# Side-chain replacements in a minibinder against a nitroreductase domain-containing protein

The target was a nitroreductase domain-containing protein from an Acidiferrobacteraceae bacterium.

Target sequence: MTNETLQIIKTRRVVRMMTGEPVARTNIEQILEAARWAPVGGNQRFLRFVVAEDPKLINLIRMVSPGMIQRPQVIITICADWDKFRKNKVKGHDRSSYIDVGTAMQTMLLASHSLELGSGPVTSFNKISVGIMLNLPSHVTPELMVCVGHPASGYQMPMAPKQKITWESLVDWGRVS

Starting binder sequence: HTFTFKSFLELMESISEAITGSKNFQKYAEKYQKKLSSFAKEYQENKDDPEKLEELAKKIRAFKKELYKEIQ

All structures and changes in binding described here were computed, not measured.

## Trial 1: I19R

When I19R was introduced, the predicted complex was weaker, and the starting design remained the incumbent. In the binder's first helix, I19 had rested against target M63, whereas arginine could not be placed reliably. A charged group probably suited this nonpolar contact poorly.

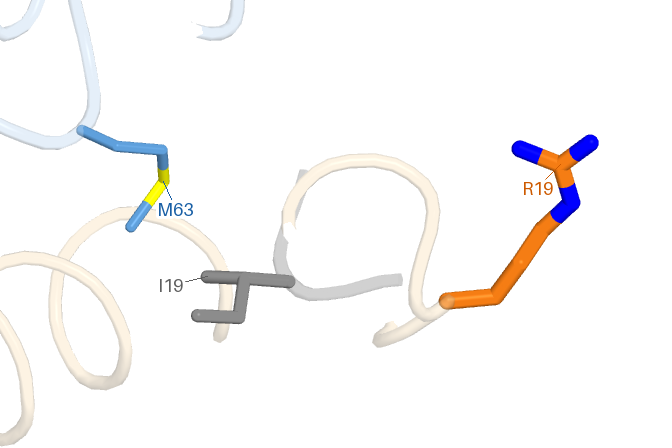
I19R overlaid on the earlier pose near target M63, with the old side chain gray, the new one orange and the target blue. Each close-up shows one of several predicted models, with close polar atoms joined by dashes; the description keeps to bonds found in a majority of the models.

## Trial 2: Q44R

Set against the incumbent, Q44R was indistinguishable in predicted binding and was not retained. Both side chains lay against target I132 from the binder's second helix, suggesting that either aliphatic stem could supply this contact.

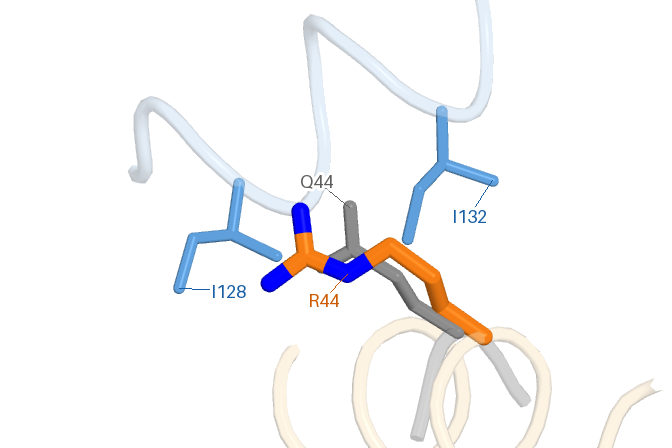
Q44R beside target I128 and I132.

## Trial 3: K41E

In the K41E variant, predicted recognition of the target was better, making it the incumbent. The second-helix lysine had only grazed target I128 and I132. Glutamate settled against I128 and hydrogen-bonded to target N126, so an acceptor for that amide may have supplied the gain.

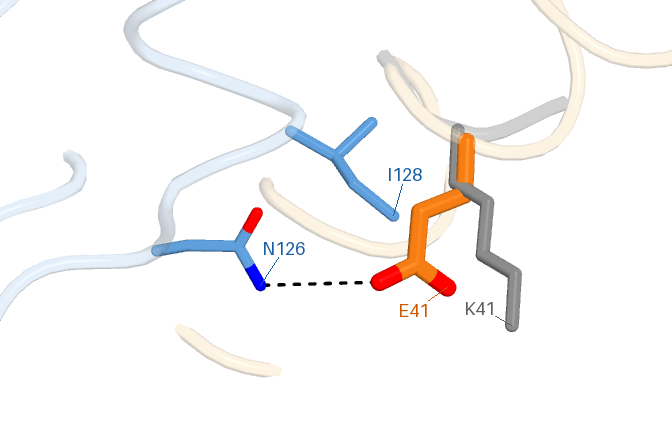
K41E beside target N126 and I128.

## Trial 4: A29R

With A29R, the modelled complex was tighter, and the replacement was kept. The second-helix alanine had scarcely reached target M63. Arginine lay along it and hydrogen-bonded to the target backbone at R62, S65 and M68. Its guanidinium group plausibly suited the carbonyls exposed where the target helix gave way to a loop. Elsewhere, binder M12 met target L60, and binder E13 approached the like-charged target D54.

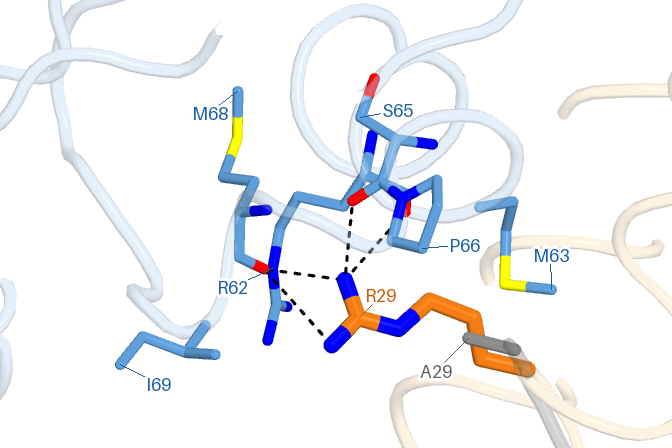
A29R with target R62, M63, S65 and M68.

## Trial 5: M12E/R29K

The M12E/R29K variant was far inferior to the incumbent in predicted binding and was discarded. Lysine preserved the arginine's contacts, and binder Q33 gained a hydrogen bond to the target M63 backbone. In the first helix, however, glutamate largely lost the methionine's contact with target L60. A charge beside that hydrophobic residue may have been costly, although the replacements were not tested separately.

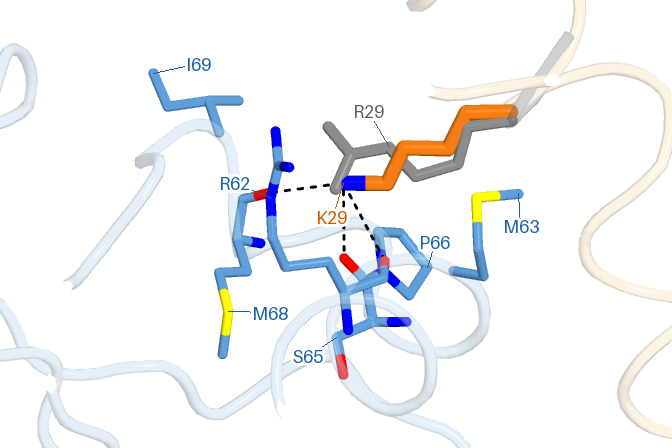
R29K with target R62, M63, S65 and M68.

## Trial 6: S16A/R29W

Predicted recognition was far poorer in the S16A/R29W variant, which was dropped. In the first helix, alanine maintained the serine's contacts with target N59, L60 and M63. Tryptophan spread over target M63, P66, M68 and I69, but kept a backbone hydrogen bond only to R62. Added surface may not have compensated for the lost bonds, though S16A could also have contributed.

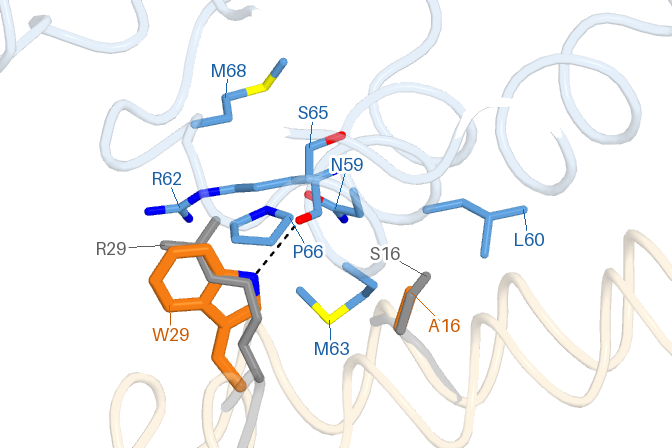
S16A/R29W with target N59, L60, R62, M63, P66 and M68.

## Trial 7: E17D

When E17D was introduced, computed binding was essentially no different, and the incumbent stood. The first-helix glutamate had only brushed target K56 and N59. Aspartate formed a salt bridge with K56, whose benefit was perhaps offset by the cost of desolvating the charges.

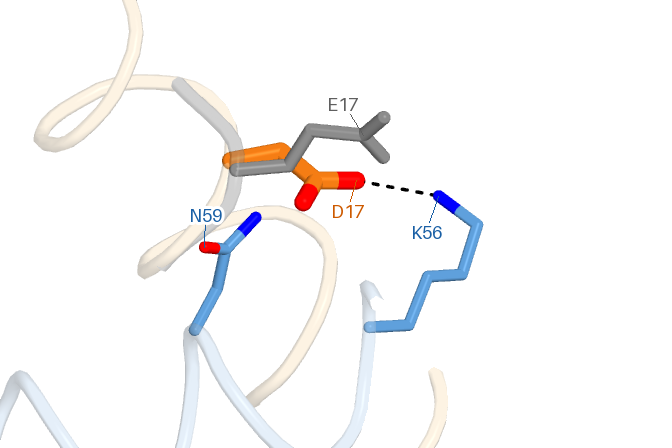
E17D beside target K56 and N59.

## Trial 8: E13L

Compared with the incumbent, E13L showed similar predicted binding and was not adopted. Leucine removed the first-helix charge near target D54, kept contact with target K56 and reached L60. Binder F8 also met target I132, and binder S16 hydrogen-bonded to the target backbone at N59 and L60. These apparent gains left the neutral result unexplained.

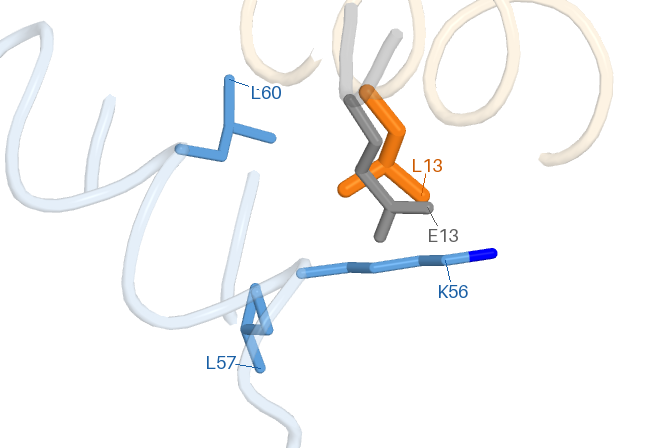
E13L beside target K56, L57 and L60.

## Trial 9: L36M/A40Q

In the L36M/A40Q variant, modelled recognition was far poorer, and neither second-helix replacement was kept. Methionine, like leucine, touched target M63. Alanine had sat against target S129; glutamine hydrogen-bonded to it and extended to I132 and M133. Binder M12 lost target L60, while binder S37 exchanged packing against target N126 for a hydrogen bond. The larger residue at position 40 may have shifted the binder, but its effect was not isolated.

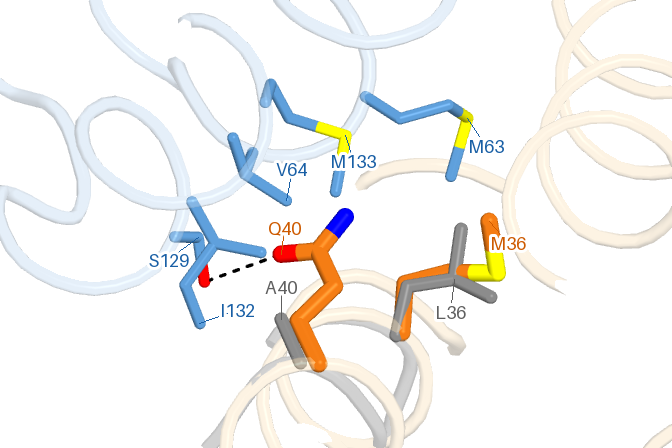
L36M/A40Q with target M63, S129, I132 and M133.

## Trial 10: E13H

Introducing E13H weakened the predicted complex, so glutamate stayed. Histidine kept the contact with target K56 and removed the like-charge pairing with target D54, while binder F25 gained contact with target M63. These changes did not account for the loss.

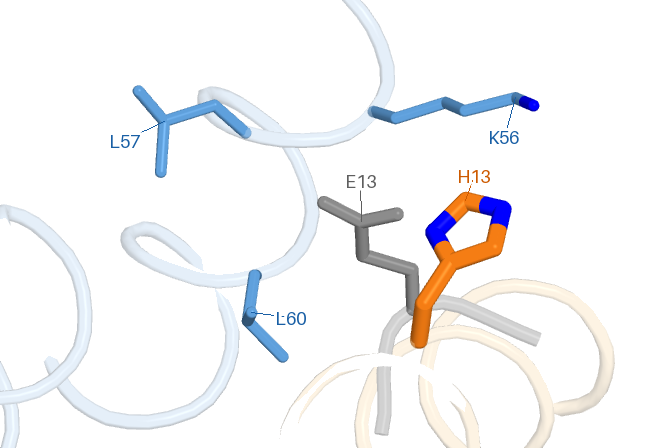
E13H beside target K56, L57 and L60.

## Trial 11: F5Y/T20L

Set against the incumbent, F5Y/T20L was superior in predicted binding and succeeded it. Tyrosine preserved the ring's contacts with target I132 and N135 and added a hydrogen bond to the I132 backbone. Further along the first helix, leucine reached beyond the threonine's partner, target N59, to R62 and M63. Either gain may have outweighed the accompanying losses: binder M12 and F25 left target L60 and R62, respectively, and binder S37 lost its side-chain hydrogen bond to target S129.

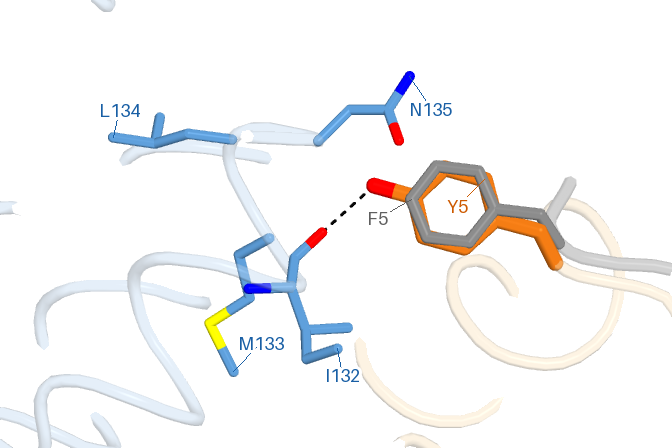
F5Y with target I132, M133, L134 and N135.

## Trial 12: L36V

Predicted recognition was intact but unimproved in the L36V variant, which was not retained. Valine still reached target M63, suggesting that a shorter nonpolar side chain sufficed. Binder S16 gained contact with that methionine as binder R29 lost it.

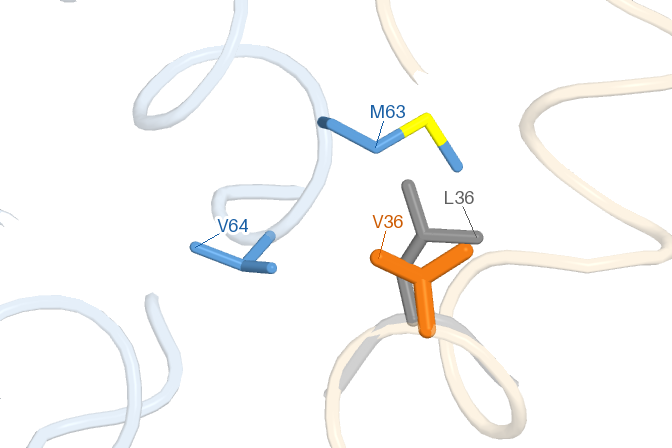
L36V beside target M63 and V64.

## Trial 13: L9I/L36N

With L9I/L36N, the modelled complex was about as tight as before, and the incumbent stood. In the first helix, isoleucine engaged target L60 and M133, which leucine had only skimmed. Asparagine gave up target M63 and hardly reached V64, and binder S16 lost target L60. Gains and losses in packing may have cancelled.

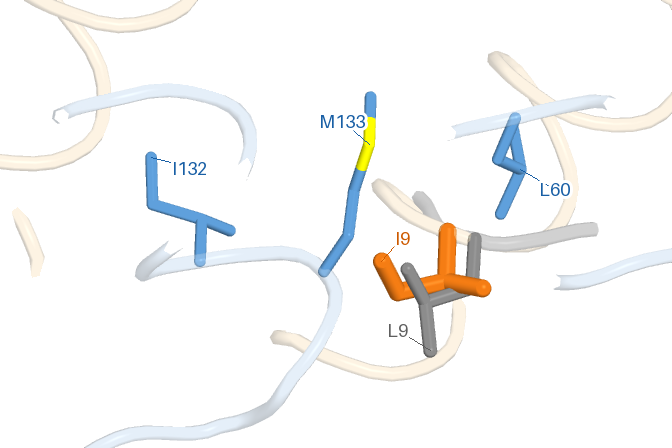
L9I beside target L60, I132 and M133.

## Trial 14: E17D

Against the incumbent that now carried F5Y/T20L, E17D was inferior in predicted binding and was rejected. Glutamate had made no persistent contact, whereas aspartate formed a salt bridge with target K56 and a hydrogen bond with target N59. The contacts did not explain the decline, but in neither background did the salt bridge bring an advantage.

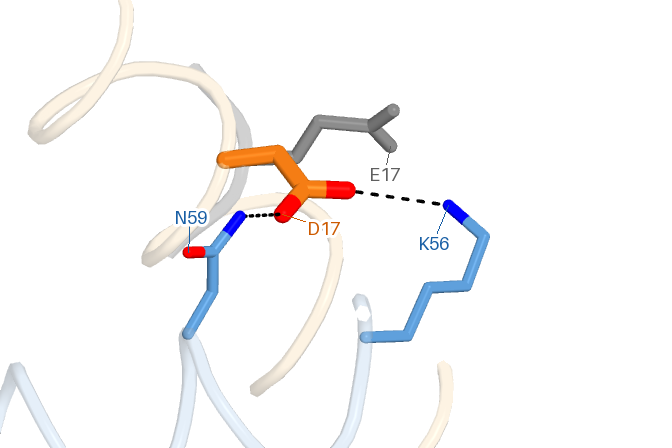
E17D with target K56 and N59.

## Trial 15: L36W/E41T

In the L36W/E41T variant, predicted recognition was poorer, and the pair was discarded. Tryptophan extended beyond target M63 to L60, V64 and M133. Threonine lost the glutamate's hydrogen bond to target N126 and most contact with I128. Binder S16 shifted from target L60 to M63, and binder Q33 left target P66. Losing E41 was a plausible cause, given trial 3, although the bulky tryptophan could also have interfered.

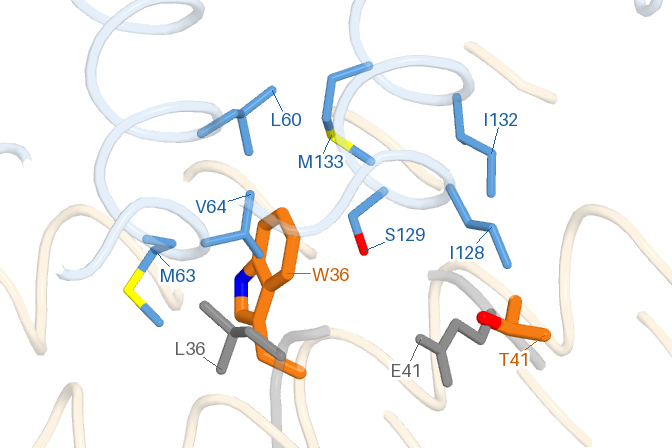
L36W/E41T with target L60, M63, V64, I128 and M133.

## Trial 16: A40K

When A40K was introduced, the predicted complex was far weaker, and alanine was retained. Its methyl group had fitted against target S129, whereas no reliable placement emerged for lysine. Together with the A40Q-containing variant, this suggested little room for a long side chain.

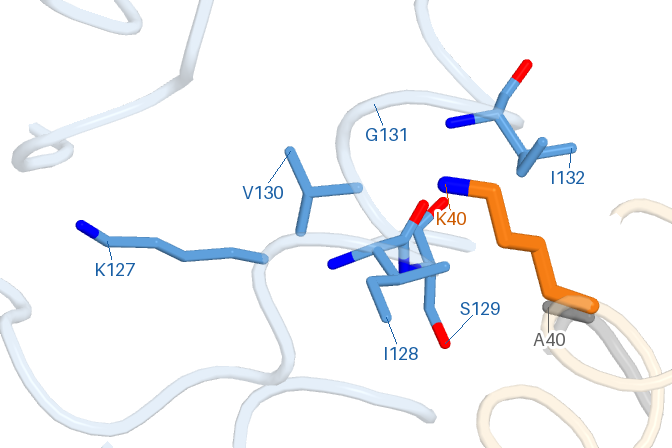
A40K overlaid on the earlier pose near target K127 through I132.

## Trial 17: F25I/R29F

The F25I/R29F variant was inferior to the incumbent in computed binding and was dropped. Neither residue at second-helix position 25 contacted the target consistently. Phenylalanine at 29 leaned on target R62 and M63 but could not donate the arginine's hydrogen bonds, a likely though unisolated cause. Binder S16 also traded target N59 and L60 for M63, and binder E13 moved away from target D54.

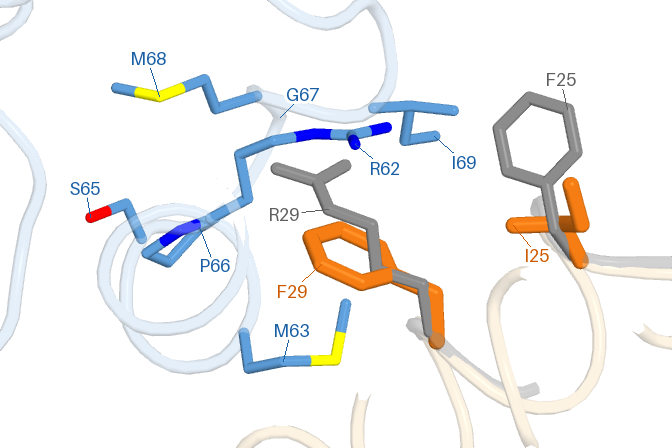
F25I/R29F with target R62, M63, S65 and M68.

## Trial 18: Q26E/L36M

Predicted recognition was better in the Q26E/L36M variant, which became the incumbent. Second-helix position 26 had no lasting contact before or after, and methionine kept the leucine's partner, target M63. Binder F25 gained M63, and binder Q33 hydrogen-bonded to the target R62 backbone, while binder R29 relinquished both interactions and binder S16 lost target L60. This rearrangement did not clearly explain the gain, and neither replacement could be credited alone.

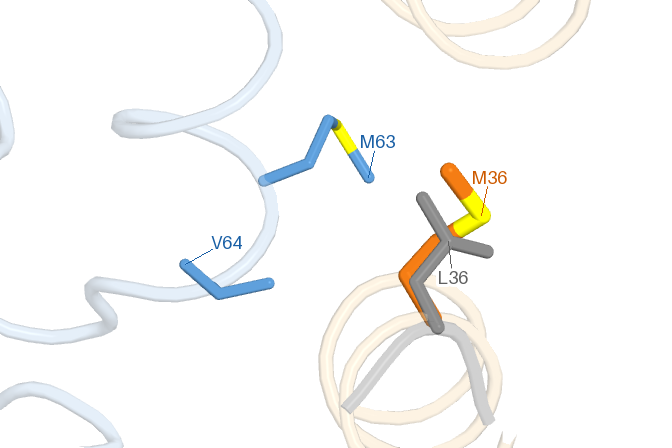
L36M beside target M63 and V64.

## The F5Y/T20L/Q26E/A29R/L36M/K41E design

The last incumbent was the best design overall, with a confidently modelled interface and far better predicted binding than the starting design.

Final binder sequence: HTFTYKSFLELMESISEAILGSKNFEKYREKYQKKMSSFAEEYQENKDDPEKLEELAKKIRAFKKELYKEIQ

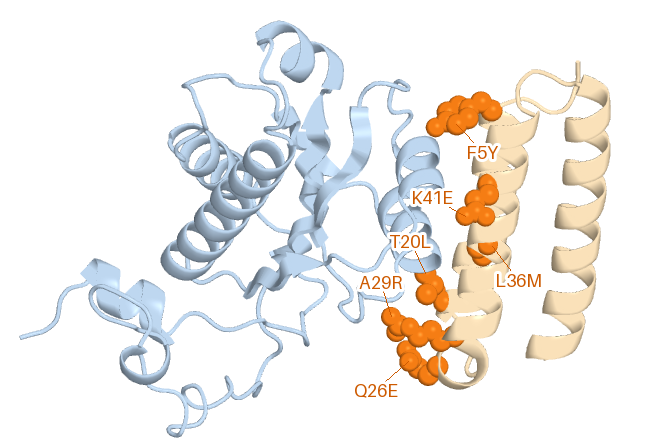
The final complex, with the target pale blue, the binder pale orange and the replaced side chains as orange spheres.

The predictions favored nonpolar side chains around target M63, supplied by binder I19, L20, F25 and M36, and aromatic ones against target I132, supplied by binder Y5, F8 and Y43. They also favored well-placed hydrogen bonds: arginine at binder position 29 donating to the target backbone around M68, and glutamate at 41 accepting from target N126. Only these two replacements improved predicted binding singly; the others arrived in pairs.

The predictions disfavored arginine at binder position 19, histidine at 13 and long side chains at 40, where alanine fitted against target S129. Variants with an aromatic residue at 29, or with M12E/R29K, also fared worse, although each involved paired replacements. Binder position 36 tolerated valine and position 44 arginine, while neither a salt bridge to target K56 nor removal of the charge near target D54 brought a predicted benefit.